The target is a toxin of the RelE/ParE family, from a type II toxin-antitoxin system of an unclassified Zunongwangia. Its binding site spans helices and neighboring strands, and mixes hydrophobic side chains with charged ones.

Target sequence: MAFKILITTEAKVDIAEGVEWYEDKSAGLGEKFLQDLDLQLNYISRFPEHFQTRDTGFREIGLDKFPYVIVYVFKSNNVIILAVFNTYQDPTKKP

The starting design is a helical minibinder of 63 residues: DLEELIKEAQKDNEADEKLAAAAAGSSNPGGVSIYDLLVVIVSKVLAARKNNKSSKLKKLKKQ

In silico complex, binder last:
Amino acid sequence: MAFKILITTEAKVDIAEGVEWYEDKSAGLGEKFLQDLDLQLNYISRFPEHFQTRDTGFREIGLDKFPYVIVYVFKSNNVIILAVFNTYQDPTKKP
Amino acid sequence: DLEELIKEAQKDNEADEKLAAAAAGSSNPGGVSIYDLLVVIVSKVLAARKNNKSSKLKKLKKQ
Repeated sequence: MAFKILITTEAKVDIAEGVEWYEDKSAGLGEKFLQDLDLQLNYISRFPEHFQTRDTGFREIGLDKFPYVIVYVFKSNNVIILAVFNTYQDPTKKP
Repeated sequence: DLEELIKEAQKDNEADEKLAAAAAGSSNPGGVSIYDLLVVIVSKVLAARKNNKSSKLKKLKKQ
């Protein structure tokens, strides 16, 4: 039914940095960031091929309420999260 | 070496899933929710960096 989500070390750091940044802005905002991330991860766990691959071979899904993008691949029935980055940040820091 | 990256992620995620399951005490047949996994991941990463600003992290902890 739903495919396994595997999160790389780099993506784990990205997520934690986002939570820390938003929680520093307002108490409870880090939780809202995680809730949005959870929603998108649940979606791609069920529909991993809904979003087309880019020229890099990676797929992307954007958060609903936060200016962040999840970069992932679907391989061997796993959804592998490669990065979670702010869309207003320098895109050259993307993998 | 994408295959090596996947193997490392599988091993690390398995460890994080075990931690999240122990914390949740869940009997859910699907195992640990993605949200519970995310909470464990964030807590571990921020704990590893706690020498910087540990006082900011108290709010993230659930009661």

All structures and binding outcomes here are computational predictions, and none comes from an assay. Each round edits the working design, meaning the best binder so far.

## Round 1: R49L and L60E

Binder Arg49, in helix 2, forms salt bridges with target Glu17 and Glu20, while binder Leu60, in helix 3, rests on target Val19. Together, R49L and L60E are predicted to be neutral for binding. Neither new residue keeps a lasting contact, which suggests that the old interactions contribute little at this stage. The starting design stays.

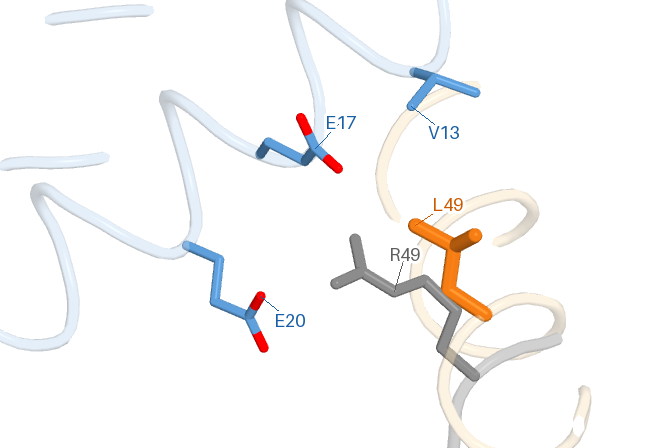
R49L near target Val13, Glu17 and Glu20, with the old side chain gray, the new one orange and target residues blue. Dashes in these pictures mark polar contacts in a single prediction; the discussion ignores those that don't recur across predictions.

## Round 2: I6E, D12S and K56F

In binder helix 1, Ile6 lies against target Lys75 and Ile80, and Asp12 grazes target Thr9 and Lys12. Binder Lys56 just reaches target Asp24. Grafting I6E, D12S and K56F onto the working design improves its predicted grip, and all three are kept.

Binder Glu6 retains target Ile80 while adding a salt bridge to Lys75 and a hydrogen bond to Asn78. Binder Ser12 hydrogen-bonds to target Lys12, and binder Phe56 covers target Val19, Glu23, Gly30 and Glu31. Polar pairing and aromatic burial may both contribute.

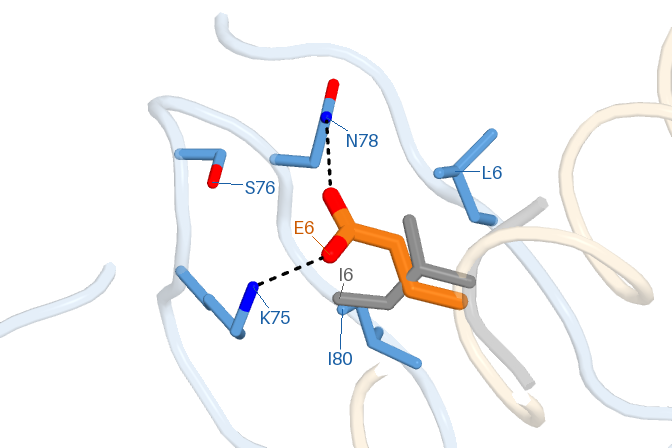
I6E among target Lys75, Asn78 and Ile80.

## Round 3: E6L, Y35S and V42T

Binder Glu6 engages target Lys75, Asn78 and Ile80. In binder helix 2, Tyr35 lies on target Leu34, Gln35 and Asp38, and Val42 on target Val19 and Leu34. Adding E6L, Y35S and V42T is expected to make binding weaker. Leucine forfeits the Lys75 salt bridge, and neither serine nor threonine reaches target Leu34. Lost charge pairing and hydrophobic cover are plausible causes, and the edits are dropped.

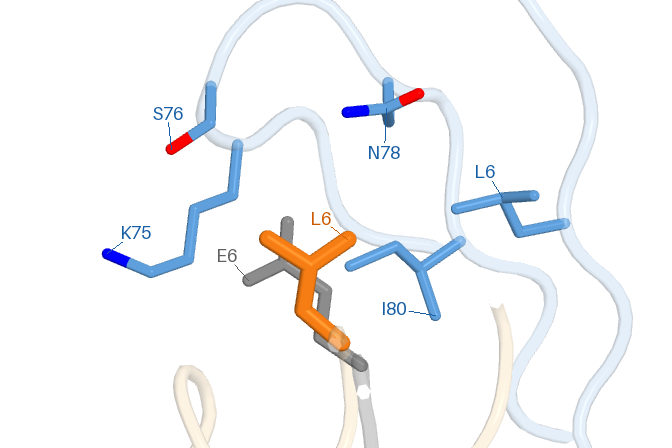
E6L beside target Lys75, Asn78 and Ile80.

## Round 4: E17D, K53R and Q63K

Binder Glu17 and Lys53 form salt bridges with target Lys4 and Asp24, respectively, and binder Gln63 hydrogen-bonds to target Glu31. The set E17D, K53R and Q63K is computed to be unfavorable and is not kept. Both bridges survive, but the hydrogen bond disappears. That loss, or altered bridge geometry, may be responsible.

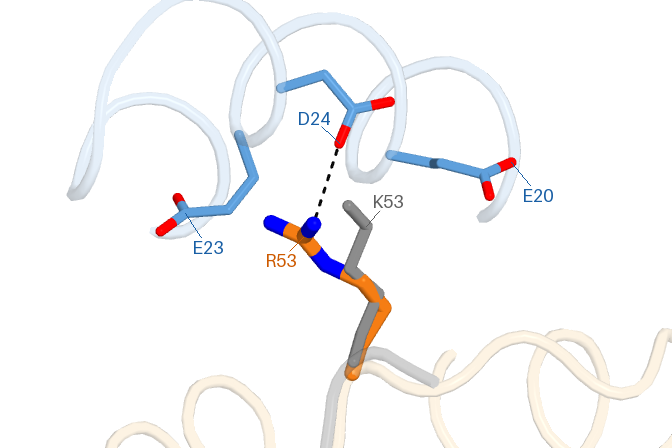
K53R near target Glu20, Glu23 and Asp24.

## Round 5: L5R, Y35F and L38F

Binder Leu5 brushes target Thr8 and Leu82. Binder Tyr35 covers target Leu34, Gln35 and Asp38, and binder Leu38 sits among target Leu34, Leu37, Asp38 and Leu41. Grafting on L5R, Y35F and L38F loosens the modelled grip, so the working design stands.

Binder Arg5 gains a salt bridge to target Glu10, and binder Phe38 reaches target Ile15. However, position 35 loses its backbone hydrogen bond to target Asp38, and binder Val45 and Leu46 lose target Lys12 and Ala16, respectively. The larger ring at 38 may displace helix 2.

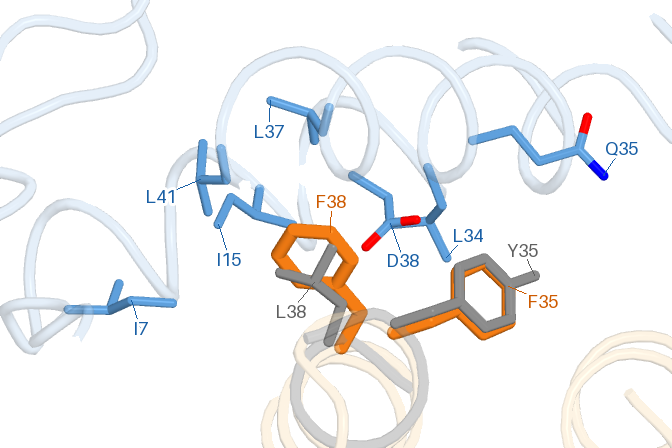
L38F and Y35F with target Ile15, Leu34, Leu37, Asp38 and Leu41.

## Round 6: Y35R and V45I

Binder Tyr35 lies along target Leu34, Gln35 and Asp38, and binder Val45 meets target Lys12 and Ala16. Adding Y35R and V45I is predicted to make binding tighter, and both carry forward. Arginine trades the ring's packing for a salt bridge to target Glu31 and preserves the backbone hydrogen bond to Asp38. Isoleucine, one carbon larger, also reaches target Val13. Either change could account for the gain.

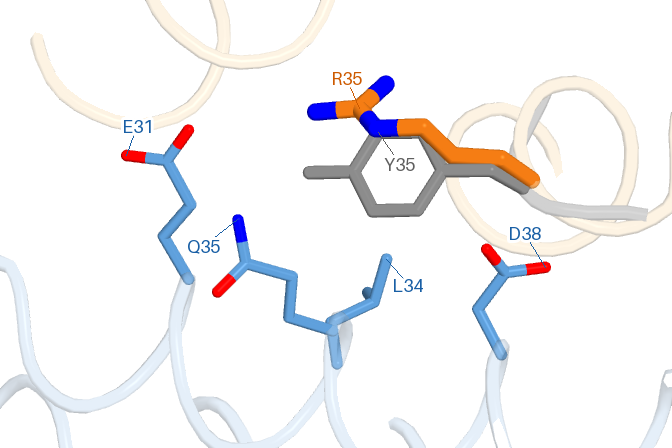
Y35R beside target Glu31, Leu34, Gln35 and Asp38.

## Round 7: A9F, E17L and L46H

Binder Ala9 fits against target Leu6 and Thr8, binder Glu17 pairs with target Lys4, and binder Leu46 touches target Ala16 and Glu20. Together, A9F, E17L and L46H are predicted to be strongly unfavorable and are discarded.

The phenylalanine meets target Thr8 and Ile80, the Lys4 bridge vanishes, and the histidine only skims Glu20. Binder Asn13 also loses its hydrogen bond to the backbone of target Ile5. Bulk at position 9 may pry helix 1 from the target strand, compounding the other losses.

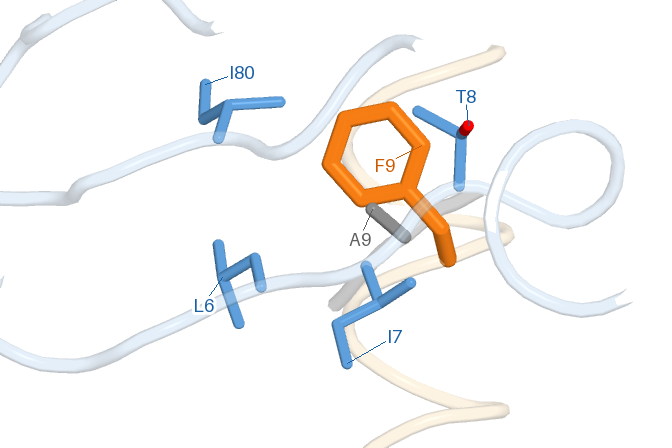
A9F against target Leu6, Ile7, Thr8 and Ile80.

## Round 8: L60Y and Q63K

Binder Leu60 now leans on target Glu31, while binder Gln63 has no stable partner. Grafting on L60Y and Q63K weakens the predicted grip, and neither is retained. The tyrosine hardly reaches Glu31 and the lysine remains free. Binder Phe56 shifts from target Gly30 toward Leu34, so the larger residue at 60 may disturb the seating of helix 3.

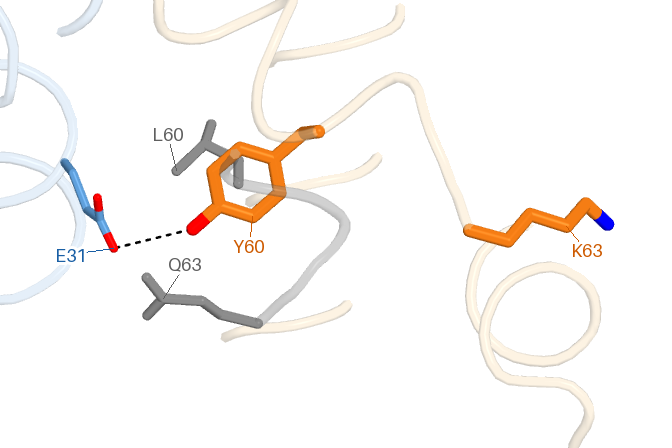
L60Y and Q63K near target Glu31.

## Round 9: E8N, E17G and F56Y

Binder Glu8 hydrogen-bonds to target Thr9, binder Glu17 bridges to target Lys4, and binder Phe56 covers the patch around target Val19 and Gly30. With E8N, E17G and F56Y, binding is expected to be weaker, and the working design stays.

All three positions disengage, and salt bridges to target Asp24 and Glu31 go too. The tyrosine hydroxyl may not fit the patch, and glycine may destabilize helix 1, but these effects cannot be separated.

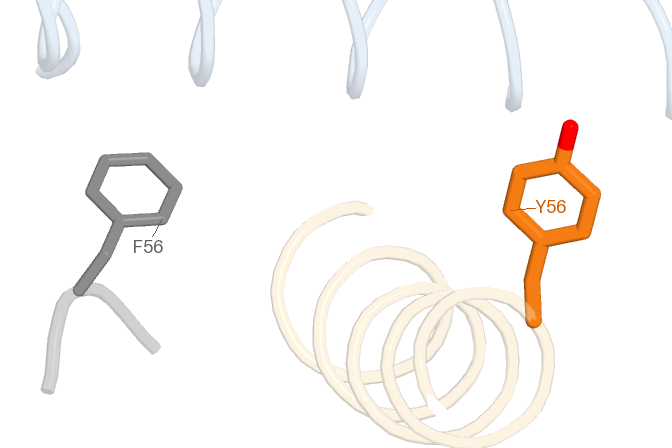
F56Y, with the old binder laid onto the new pose and no target residue close enough to draw.

## Round 10: R49Q and L60F

Binder Arg49 pairs with target Glu17, and binder Leu60 contacts target Glu31. The combination of R49Q and L60F is computed to be unfavorable and is set aside. Glutamine loses the salt bridge, while the new ring meets target Glu31 and Leu34 as binder Phe56 and Lys59 lose Glu31. Since round 1 tolerates losing Arg49, crowding at position 60 seems the likelier cause.

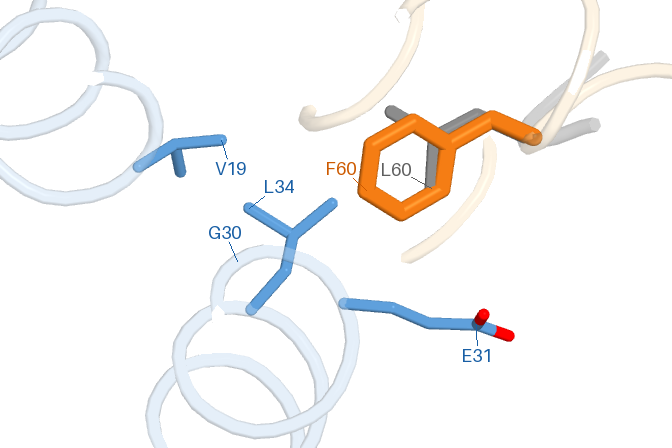
L60F among target Val19, Gly30, Glu31 and Leu34.

## Round 11: D1S, E3D and V40A

Binder Asp1 and Val40 make no lasting contact with the target, and binder Glu3 only grazes target Lys75. Grafting on D1S, E3D and V40A improves the modelled grip, and all three join the working design. The shorter Asp3 forms a salt bridge with that lysine, while the other two positions remain unengaged. The bridge is a plausible reason, although indirect effects are possible.

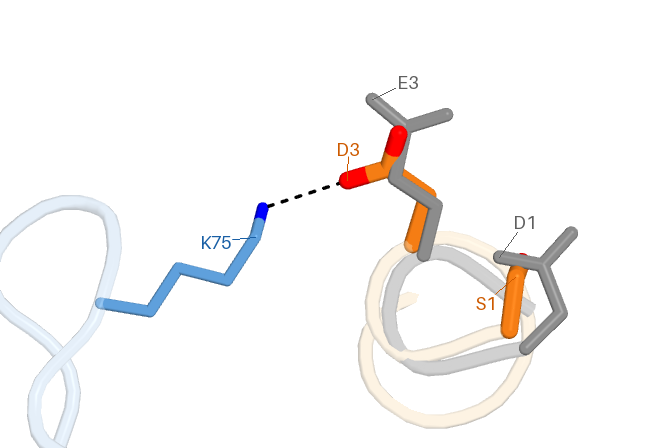
E3D and D1S with target Lys75.

## Round 12: E8K and R35F

Binder Glu8 hydrogen-bonds to target Thr9, and binder Arg35 pairs with target Glu31. Adding E8K and R35F is predicted to make little difference to binding, so neither is adopted. Lysine gives up Thr9, and phenylalanine exchanges the salt bridge for packing against target Leu34, Gln35 and Asp38. That packing may offset the polar losses.

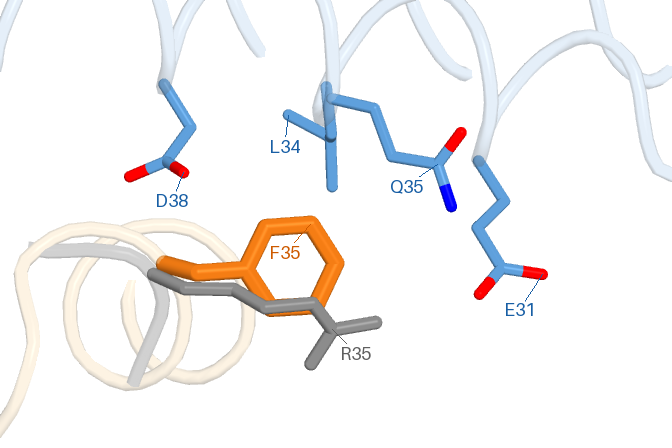
R35F beside target Glu31, Leu34, Gln35 and Asp38.

## Round 13: L5S and E6T

Binder Leu5 rests on target Thr8, and binder Glu6 holds target Lys75, Asn78 and Ile80. Together, L5S and E6T are predicted to be unfavorable and are dropped. Serine scarcely reaches Thr8, and threonine keeps only Ile80. As in round 3, removing the glutamate accompanies a decline, which suggests that its polar contacts matter.

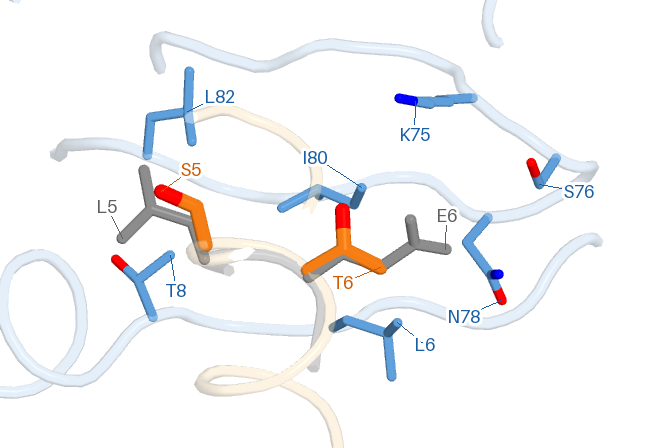
E6T and L5S near target Thr8, Lys75, Asn78 and Ile80.

## Round 14: S12A and I41A

Binder Ser12 and Ile41 converge on target Lys12, through hydrogen bonding and packing, respectively. Grafting on S12A and I41A loosens the computed grip, and the working design is unchanged. Both alanines still contact the lysine, but at position 12 only backbone hydrogen bonding remains. The missing hydroxyl or the reduced bulk at 41 may explain the decline.

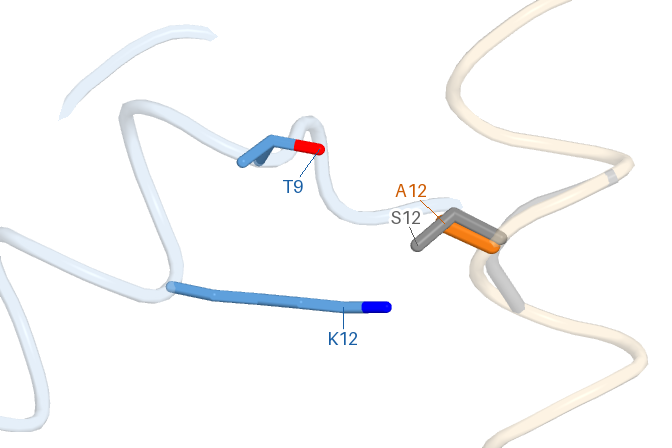
S12A with target Thr9 and Lys12.

## Round 15: S26I and G31D

Binder Ser26 and Gly31 lie in the loop between helices 1 and 2, without stable target partners. Adding S26I and G31D is expected to make binding tighter, and both are kept. Neither new residue engages the target, so the contacts do not explain the gain.

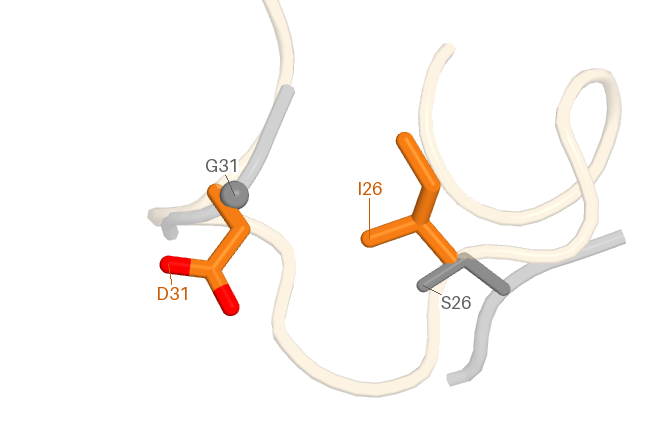
S26I and G31D, with no target residue close enough to draw.

## Round 16: L5K and R49K

Binder Leu5 touches target Thr8, and binder Arg49 pairs with target Glu17. The pair L5K and R49K is predicted to be neutral and is not adopted. Binder Lys5 only brushes the target, while binder Lys49 moves its salt bridge to target Glu20. Both positions appear tolerant.

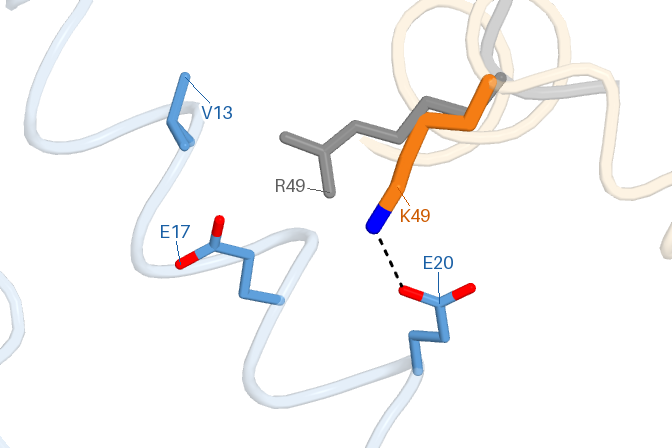
R49K near target Val13, Glu17 and Glu20.

## What the target asks of a binder

The best design overall comes from round 15: SLDELEKEAQKSNEADEKLAAAAAGISNPGDVSIRDLLVAIVSKILAARKNNKSSFLKKLKKQ

It carries D1S, E3D, I6E, D12S, S26I, G31D, Y35R, V40A, V45I and K56F. Its predicted binding is far better than that of the starting design, and its interface is modelled with confidence.

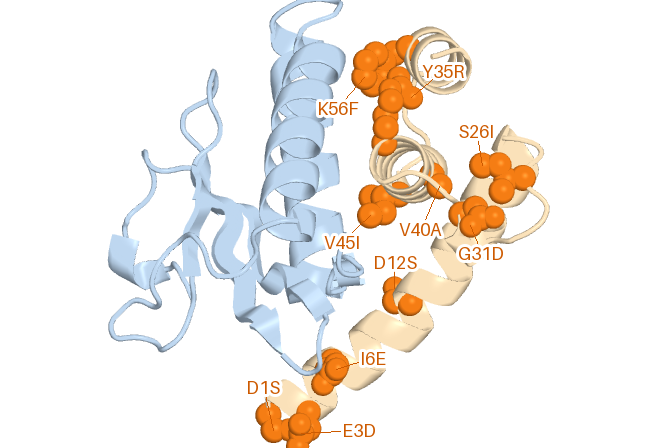
The final complex, with the target pale blue, the binder pale orange and side chains that differ from the start as orange spheres.

Because the edits come in groups, preferences at single positions are inferences. In binder helix 1, the predictions favor acids at 3 and 6 facing target Lys75, glutamate at 17 facing target Lys4, and serine at 12 facing target Lys12. They also favor a small residue at 9, with binder Asn13 hydrogen-bonded to the target's strand backbone.

In binder helix 2, they favor aliphatic side chains at 34, 38, 41, 42, 45 and 46 against the target helices. Position 35 accepts arginine or phenylalanine, and 49 is permissive. Farther along the binder, they favor Phe56 over target Val19 and Gly30, flanked by lysines that pair with target Asp24 and Glu31.

The predictions disfavor combinations that put aromatic rings at binder positions 9, 38, 46 or 60, add a hydroxyl to Phe56, shrink Ile41, place lysine at 63, or replace Glu6 or Glu17. A larger side chain can gain contacts of its own while its neighbors lose theirs, so each edit is best judged across the whole interface.